Scientist: The target is a DUF1854 domain-containing protein from Verrucomicrobiota.

Target sequence: MSTTPPPDISFEQDALGRLILIAPGGTRHVNVHPAKMFPLTEKDHWISIQSENSREILCVEDPQTLPEPSRSLLLGALARRDFVPIIQVIHRIVRMADGHQWHVTTDRGDTTFEVETDESIQNLGHGRLVIVDRRNTRYLIPSVPSLDRVSKRKLEHYY

Starting minibinder: PSSEEILQEYKFALERGFKFGLLTLESLEQILKRKLEKHPDDKEITSWLKRMLKKVEKKMEEEKQ

Co-folded model of the target and the binder:
């Protein structure tokens, strides 16, 4: 198989345990989120390296081509990670003693998760929101204006 | 996995990635071309991959303007 030479990239981990991508040219991307694209058919190839706003910075075709420590850092961060679920409908948000419980339909199925108030809903501009639940799972709303009217109304007081 | 299961996985990763800005156009193009090489004899999969690649290439050309 003919391959393009791998990009000159590397990974580091900061003192908080966050994964850092050093992209070609040396640009540092803090707190990146790797995602397996093909867990059924090609589980250890095509790893999308996502920014905090769930936009891809670059894709790693084969992590085995990375030198240490980058290979181990990437593979360790990748365990149990799939693409971010996309919230399609917000059914309700219920006040709790220490935050809010969200009942939503995503493109990965219906789910319920808990959100702490002050840090957990990230407005990325242009209607793009990332919601981080108490277990540090990320959910994406790609466009708030594209949500149904009821879902939009439920969000008004939370971002 | 069956051809149906493979195609469903590709749609979830690639079509969704394109639609919601989860993947760059460059990554989409590279991946689609490599997957076409992998499935030369499965007409359902190759037909879908070719249609998706055409969409990605059209978008890439629009962004060059």
């Amino acid at each position: 198989m003919s391959t393009t030479p791998p990009p000159d990239i590397s990974f580091e981990q900061d003192a908080l345990g966050r994964l850092i991508l050093i992209a070609p040219g040396g640009t540092r991307h803090v707190n990146v989120h790797p995602a397996k694209m093909f867990p059924l058919t090609e589980k250890d190839h095509w790893i999308s390296i996502q920014s905090e706003n769930s936009r891809e910075i670059l894709c790693v075709e084969d992590p085995q081509t990375l030198p240490e420590p980058s290979r181990s850092l990437l593979l360790g961060a990748l365990a149990r990670r799939d693409f971010v679920p996309i919230i399609q409908v917000i059914h309700r948000i219920v006040r709790m003693a220490d935050g809010h419980q969200w009942h939503v339909t995503t493109d990965r199925g219906d789910t319920t998760f808990e959100v702490e108030t002050d840090e957990s809903i990230q407005n990325l501009g242009h209607g793009r929101l990332v919601i981080v639940d108490r277990r540090n799972t990320r959910y994406l709303i790609p466009s708030v204006p594209s949500l149904d009217r009821v879902s939009k109304r439920k969000l008004e007081h939370y971002y | 996995p069956s051809s149906e299961e493979i195609l469903q996985e590709y749609k979830f990763a690639l079509e969704r990635g394109f639609k919601f800005g989860l993947l760059t156009l460059e990554s989409l193009e590279q991946i689609l071309k490599r997957k076409l090489e992998k499935h030369p004899d499965d007409k359902e999969i190759t037909s879908w991959l070719k249609r998706m690649l055409k969409k990605v290439e059209k978008k890439m050309e629009e962004e060059k303007q």

Colleague: All structures and binding effects here are model predictions, and experiments might show something different.

Scientist: What happens with p.Leu23His, p.Thr24His and p.Lys35Tyr in the binder?

Colleague: Computed binding drops sharply, and the model cannot place the mutant reliably. In the starting binder, loop residue Leu23 rests against target Met37, Glu56 and Phe83, while Thr24 hydrogen-bonds to Glu56. Lys35, in the second helix, forms a salt bridge with target Glu42. Histidines may suit that loop poorly, but no single substitution can be blamed.

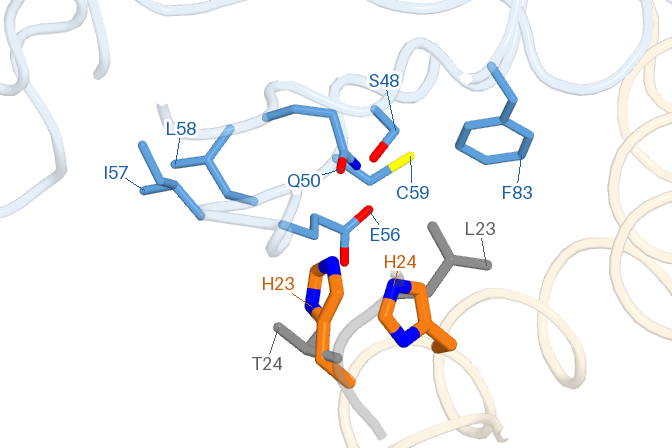
The p.Leu23His and p.Thr24His substitutions are overlaid on the earlier pose near target Glu56 and Phe83, with old side chains gray, new ones orange and target residues blue. Dashes in these pictures mark polar contacts in a single prediction; the description keeps to bonds found in a majority of the models.

Scientist: And p.Ser27Thr with p.Lys35Phe?

Colleague: Computed binding goes up, making this the best design so far. In the second helix, Thr27 keeps serine's hydrogen bond to target Glu56 and adds contact with Cys59. Phe35 gives up the salt bridge but lies against target Phe38, Glu42 and Trp46, an aromatic patch that plausibly welcomes another ring. Binder Tyr10 also gains a hydrogen bond to Glu42. Either substitution could be responsible.

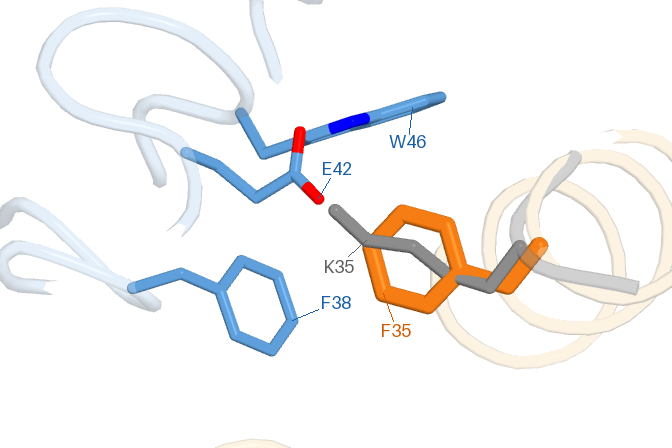
The p.Lys35Phe substitution is shown with target Phe38, Glu42 and Trp46.

Scientist: On that background, what about p.Leu23Tyr, p.Gln30Arg and p.Arg34Lys?

Colleague: The predicted effect is positive, and all three are carried forward. Tyr23 stays against target Met37 and Glu56, trades Phe83 for Ser48 and hydrogen-bonds to Asn136, which leucine's side chain cannot do. In the second helix, Arg30 only grazes target Trp46, where glutamine made fuller contact, and Lys34 preserves the salt bridge to Glu61. The pose also shifts, bringing binder Phe12 onto target Ser120 and Gln122, so the gain may be spread out.

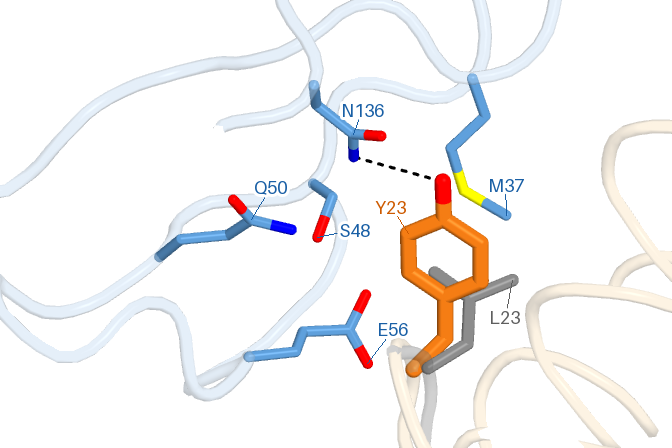
The p.Leu23Tyr substitution is shown near target Met37, Ser48, Glu56 and Asn136, with the old binder overlaid on the new pose.

Scientist: How do p.Glu9Tyr, p.Phe12Leu and p.Leu14Gln fare in the first helix?

Colleague: That mutant is far less likely to bind, by the model, and has no dependable pose. Glu9 normally hydrogen-bonds to the backbone of target Leu40 and Thr41 and to the Thr41 side chain. Phe12 covers target Ser120, Gln122 and Val132, and Leu14 touches Phe38. Losing a carboxylate anchor while altering both hydrophobic residues is probably too much.

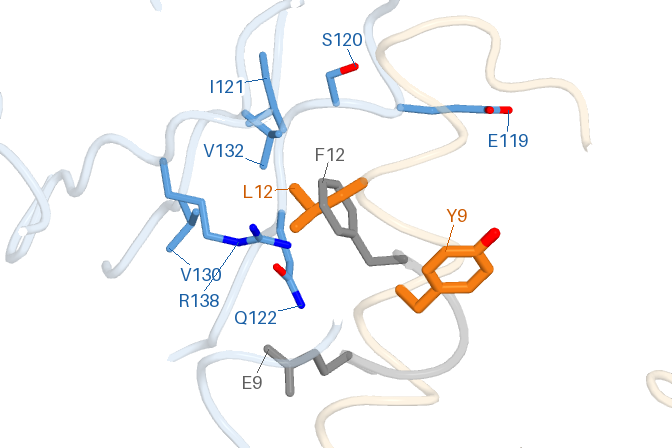
The p.Glu9Tyr and p.Phe12Leu substitutions are overlaid on the earlier pose near target Ser120, Gln122, Val132 and Arg138.

Scientist: What do p.Pro1Phe, p.Ala13Ser and p.Ile31Val do?

Colleague: Computed binding hardly moves, so none is kept. At the binder's tip, Phe1 adds target Leu40 to proline's contact with Thr41. Ser13, in the first helix, stays against target Phe38 and gains a hydrogen bond to the Met37 backbone. Val31, in the second, reaches Met37, Phe38 and Trp46 just as isoleucine does, so a slightly smaller branched residue seems tolerated.

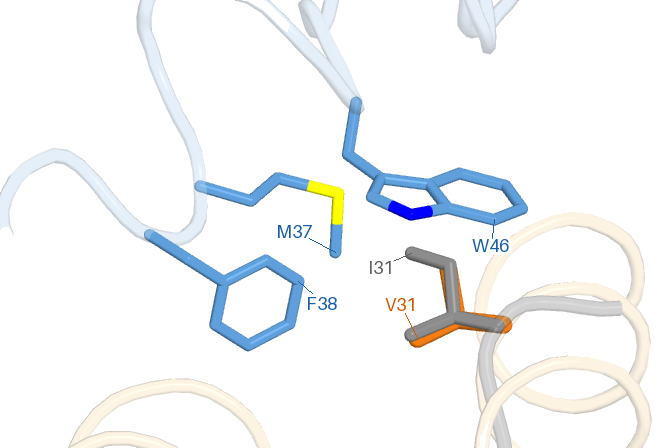
The p.Ile31Val substitution is shown with target Met37, Phe38 and Trp46.

Scientist: What about p.Glu9Arg with p.Phe12Tyr?

Colleague: Computed binding goes down, and the best design so far stands. Arg9 remains beside target Leu40 and Thr41 but loses glutamate's hydrogen bonds. Backbone NH groups need an acceptor, which arginine's side chain cannot supply. Tyr12 has no lasting contact with the target, and binder Pro1 and Ile6 leave Thr41, suggesting that the first helix loosens.

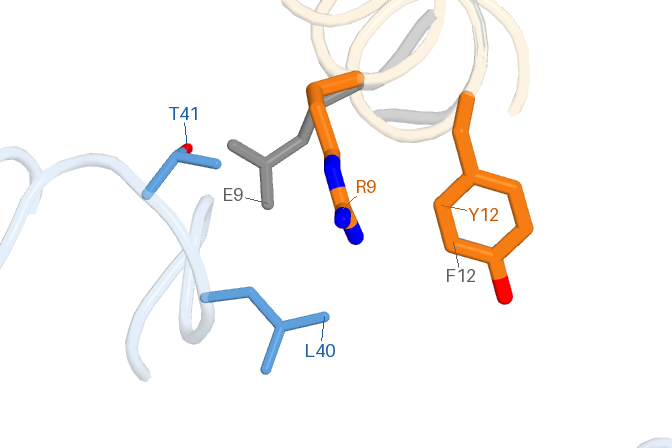
The p.Glu9Arg and p.Phe12Tyr substitutions are shown with target Leu40 and Thr41, with the old binder overlaid on the new pose.

Scientist: Suppose p.Pro1Phe is paired with p.Lys19Arg?

Colleague: The predicted effect is neutral, and neither is retained. Phe1 again reaches target Leu40 as well as Thr41. In the first helix, Arg19 forms a salt bridge with target Glu119, where lysine had no stable partner. These added contacts bring no evident benefit, perhaps because they are peripheral.

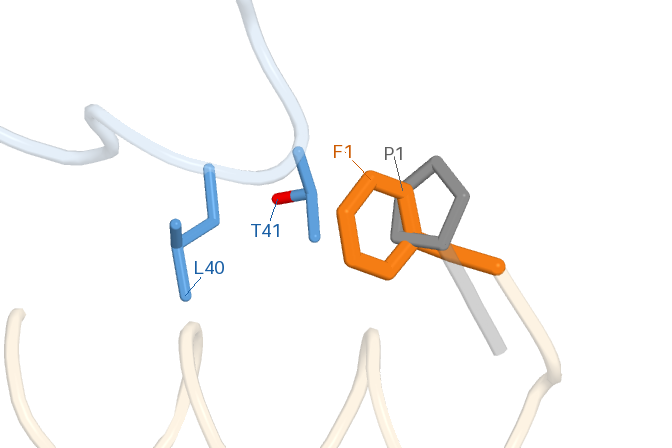
The p.Pro1Phe substitution is shown with target Leu40 and Thr41.

Scientist: And p.Tyr23Arg with p.Thr27Val?

Colleague: The predicted effect is strongly negative, with no trustworthy placement of the binder, so both are dropped. Arginine removes the ring lying against target Met37, Ser48 and Glu56. Valine has threonine's shape but lacks the hydroxyl that bonds to Glu56. Either loss could matter, and a positive charge near that glutamate does not appear to compensate.

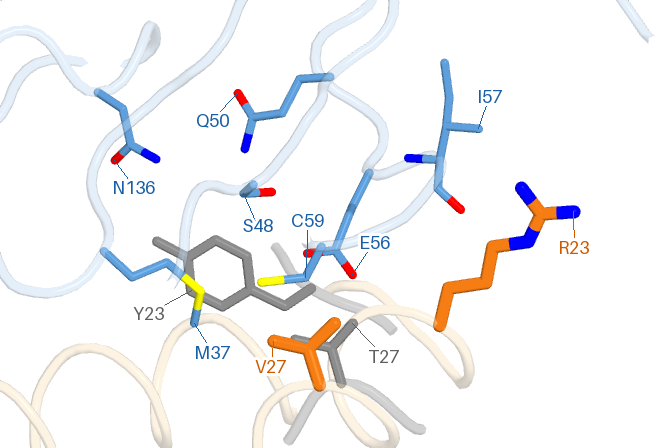
The p.Thr27Val and p.Tyr23Arg substitutions are overlaid on the earlier pose near target Met37, Ser48, Glu56 and Cys59.

Scientist: Back in the first helix, what about p.Gln8Glu, p.Leu14Val and p.Arg16Leu?

Colleague: This mutant is about as likely to bind, by the model, so the best design so far stays. Glu8 loses glutamine's hydrogen bond to the backbone of target Asn123. Leu16 loses arginine's bonds to target Ser120 and Asn136 but keeps contact with Val132, and Val14 still touches Phe38. Those polar contacts therefore look dispensable here.

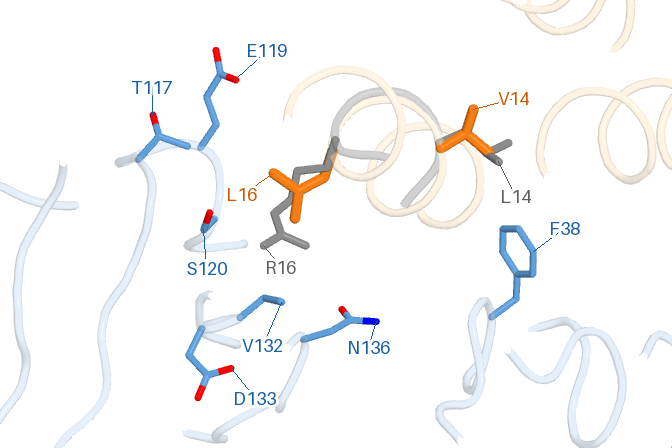
The p.Arg16Leu and p.Leu14Val substitutions are shown with target Phe38, Ser120, Val132 and Asn136.

Scientist: What comes of p.Ala13Ser, p.Glu15Thr and p.Leu22Ile?

Colleague: Computed binding rises, and this becomes the best design so far. Ser13 again bonds to the backbone of target Met37. In the loop, where leucine only brushed the target, Ile22 makes a backbone-to-backbone hydrogen bond with Glu56. Thr15, in the first helix, just skims target Glu119, but removing a negative charge there may help binder Phe12, Arg16 and Phe20 make their new contacts with that residue. Ser13 also appeared in a neutral mutant, so it may not be enough alone.

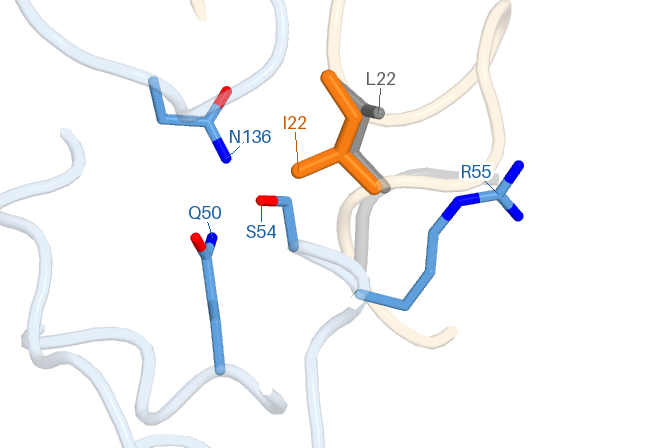
The p.Leu22Ile substitution is shown with target Gln50, Ser54, Arg55 and Asn136.

Scientist: From there, what do p.Pro1Asn and p.Thr15Ile do?

Colleague: Computed binding is essentially unchanged, and both are left behind. Asn1 keeps contact with target Thr41 and hydrogen-bonds to the Leu40 backbone, while Ile15 leans more fully on Glu119 than threonine does. Once more, extra contact at the binder's tip brings no apparent advantage.

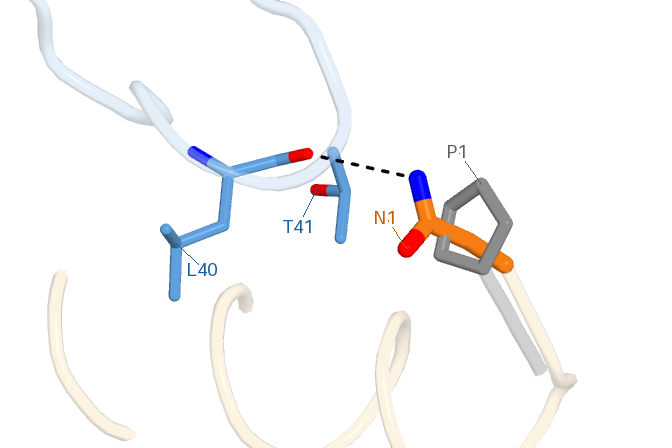
The p.Pro1Asn substitution is shown with target Leu40 and Thr41.

Scientist: How about p.Glu9Phe and p.Tyr10Phe?

Colleague: Computed binding falls steeply, so neither stays. Phe9 finds new neighbours, including target Pro39, Leu124 and Val130, but cannot make glutamate's hydrogen bonds to Leu40 and Thr41. Phe10 still touches target Phe38 but lacks the hydroxyl for Glu42, and binder Phe35 loses contact with both. Added hydrophobic contact seems a poor exchange for these polar anchors.

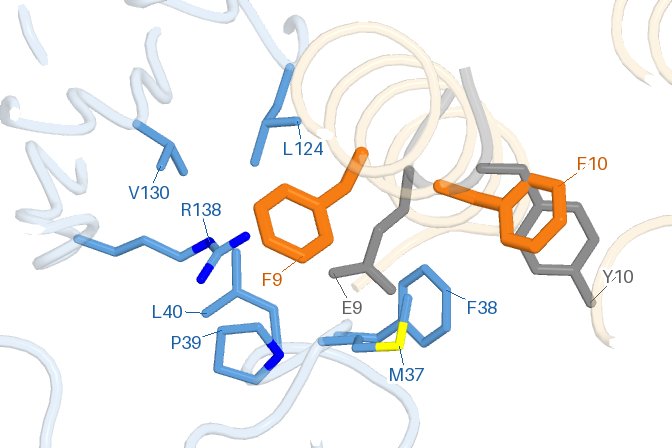
The p.Glu9Phe and p.Tyr10Phe substitutions are shown with target Phe38, Pro39, Leu40, Leu124 and Val130.

Scientist: What is the result of p.Pro1Tyr, p.Phe12Trp and p.Phe35Met?

Colleague: By the model, the mutant is much less likely to bind, and it is set aside. Tyr1 touches target Leu40 and Thr41, as phenylalanine did in neutral mutants. The bulkier Trp12 keeps target Gln122 and Val132 but loses Glu119, Ser120 and Ile121. Met35 retains phenylalanine's partners, yet binder Tyr10 comes away from target Glu42. A poor fit at position 12 is plausible, though Met35 may contribute.

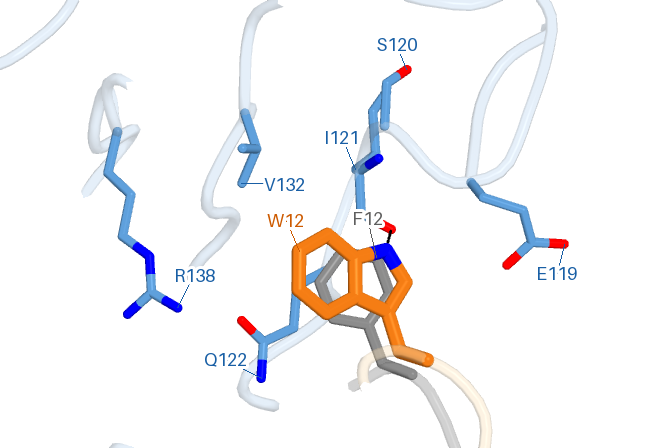
The p.Phe12Trp substitution is shown with target Glu119, Ser120, Ile121, Gln122 and Val132.

Scientist: And in the second helix, p.Ile31Phe with p.Phe35Asp?

Colleague: The predicted effect is large and negative, leaving the best design so far in place. Phe31 touches target Phe38 and Trp46 but loses Met37. Asp35 abandons the aromatic patch and brings a negative charge near target Glu42, which probably repels it. Binder Tyr10 loses its hold on Glu42 as well.

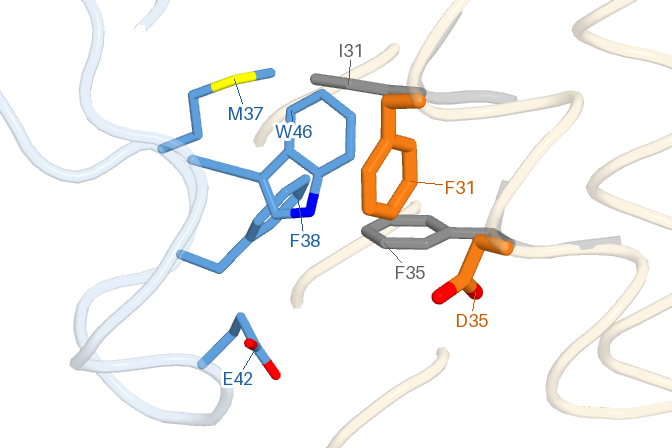
The p.Ile31Phe and p.Phe35Asp substitutions are shown with target Met37, Phe38, Glu42 and Trp46.

Scientist: What about p.Ser13Leu, p.Arg16Tyr and p.Phe20Glu?

Colleague: Computed binding goes down a long way, and none is adopted. Leu13 still meets target Phe38, but loses the Met37 hydrogen bond and may crowd a spot that accepts alanine or serine. Tyr16 gives up arginine's contacts, apart from a faint one with target Asn136. Glu20, late in the first helix, loses target Glu116 and Glu119, plausibly through charge repulsion. Since Leu16 was tolerated earlier, losing arginine is unlikely to be the whole explanation.

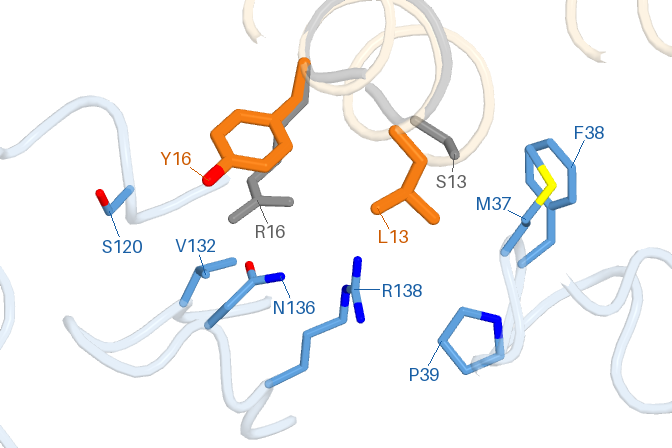
The p.Arg16Tyr and p.Ser13Leu substitutions are shown with target Met37, Phe38, Val132 and Asn136.

Scientist: And p.Gln8His, p.Tyr10Phe and p.Phe12Met?

Colleague: This mutant is less likely to bind, by the model, and is not kept. His8 loses the bond to target Asn123, a loss tolerated before. Phe10 again lets go of target Glu42, as does binder Phe35. Met12 keeps target Glu119, Ser120 and Gln122 but misses Ile121 and Val132. The missing hydroxyl and the missing ring are both reasonable suspects.

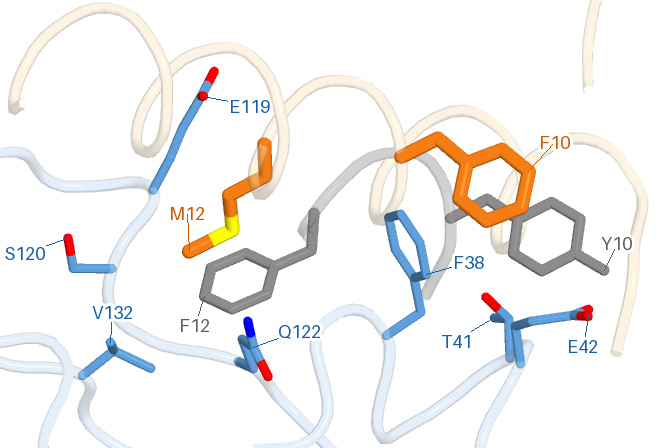
The p.Phe12Met and p.Tyr10Phe substitutions are shown with target Phe38, Glu42, Ser120, Gln122 and Val132.

Scientist: Which design comes out best overall?

Colleague: The one carrying p.Ala13Ser, p.Glu15Thr, p.Leu22Ile, p.Leu23Tyr, p.Ser27Thr, p.Gln30Arg, p.Arg34Lys and p.Lys35Phe. Its computed binding is far above the starting design's, and the model is confident of its interface.

Final sequence: PSSEEILQEYKFSLTRGFKFGIYTLETLERILKKFLEKHPDDKEITSWLKRMLKKVEKKMEEEKQ

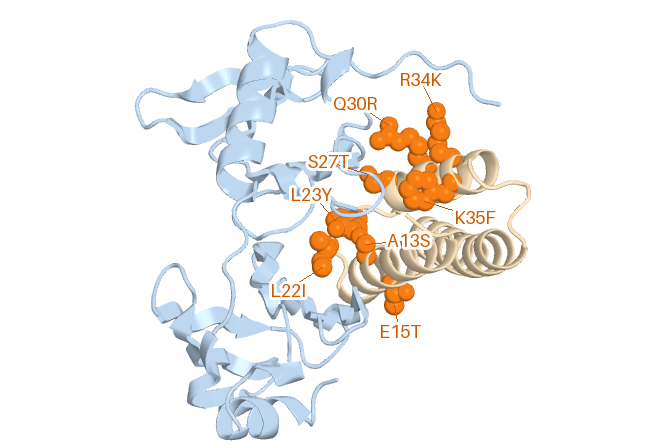
The whole final complex is shown with the target pale blue, the binder pale orange and side chains that differ from the start as orange spheres.

Scientist: So what does this target want from a binder?

Colleague: The predictions favor hydrophobic cover for target Met37, Phe38 and Trp46, supplied by binder Tyr23, a branched residue at 31 and Phe35, with a small residue at 13. They also favor phenylalanine at binder position 12, against target Glu119 to Gln122 and Val132.

Around these, they favor well-placed polar groups: binder Glu9 for target Leu40 and Thr41, the Tyr10 hydroxyl for Glu42, and Thr24, Thr27 and the Ile22 backbone for Glu56. Binder Lys34 and Lys38 complement target Glu61 and Glu42. Binder positions 1 and 8 seem more permissive.

They argue against replacing binder Glu9, Tyr10 or Phe12, putting histidine or arginine at 23, adding bulk at 13 or 31, and placing acidic residues at 20 or 35, near the target's glutamates. Because every mutant combines substitutions, these preferences for individual positions remain inferences.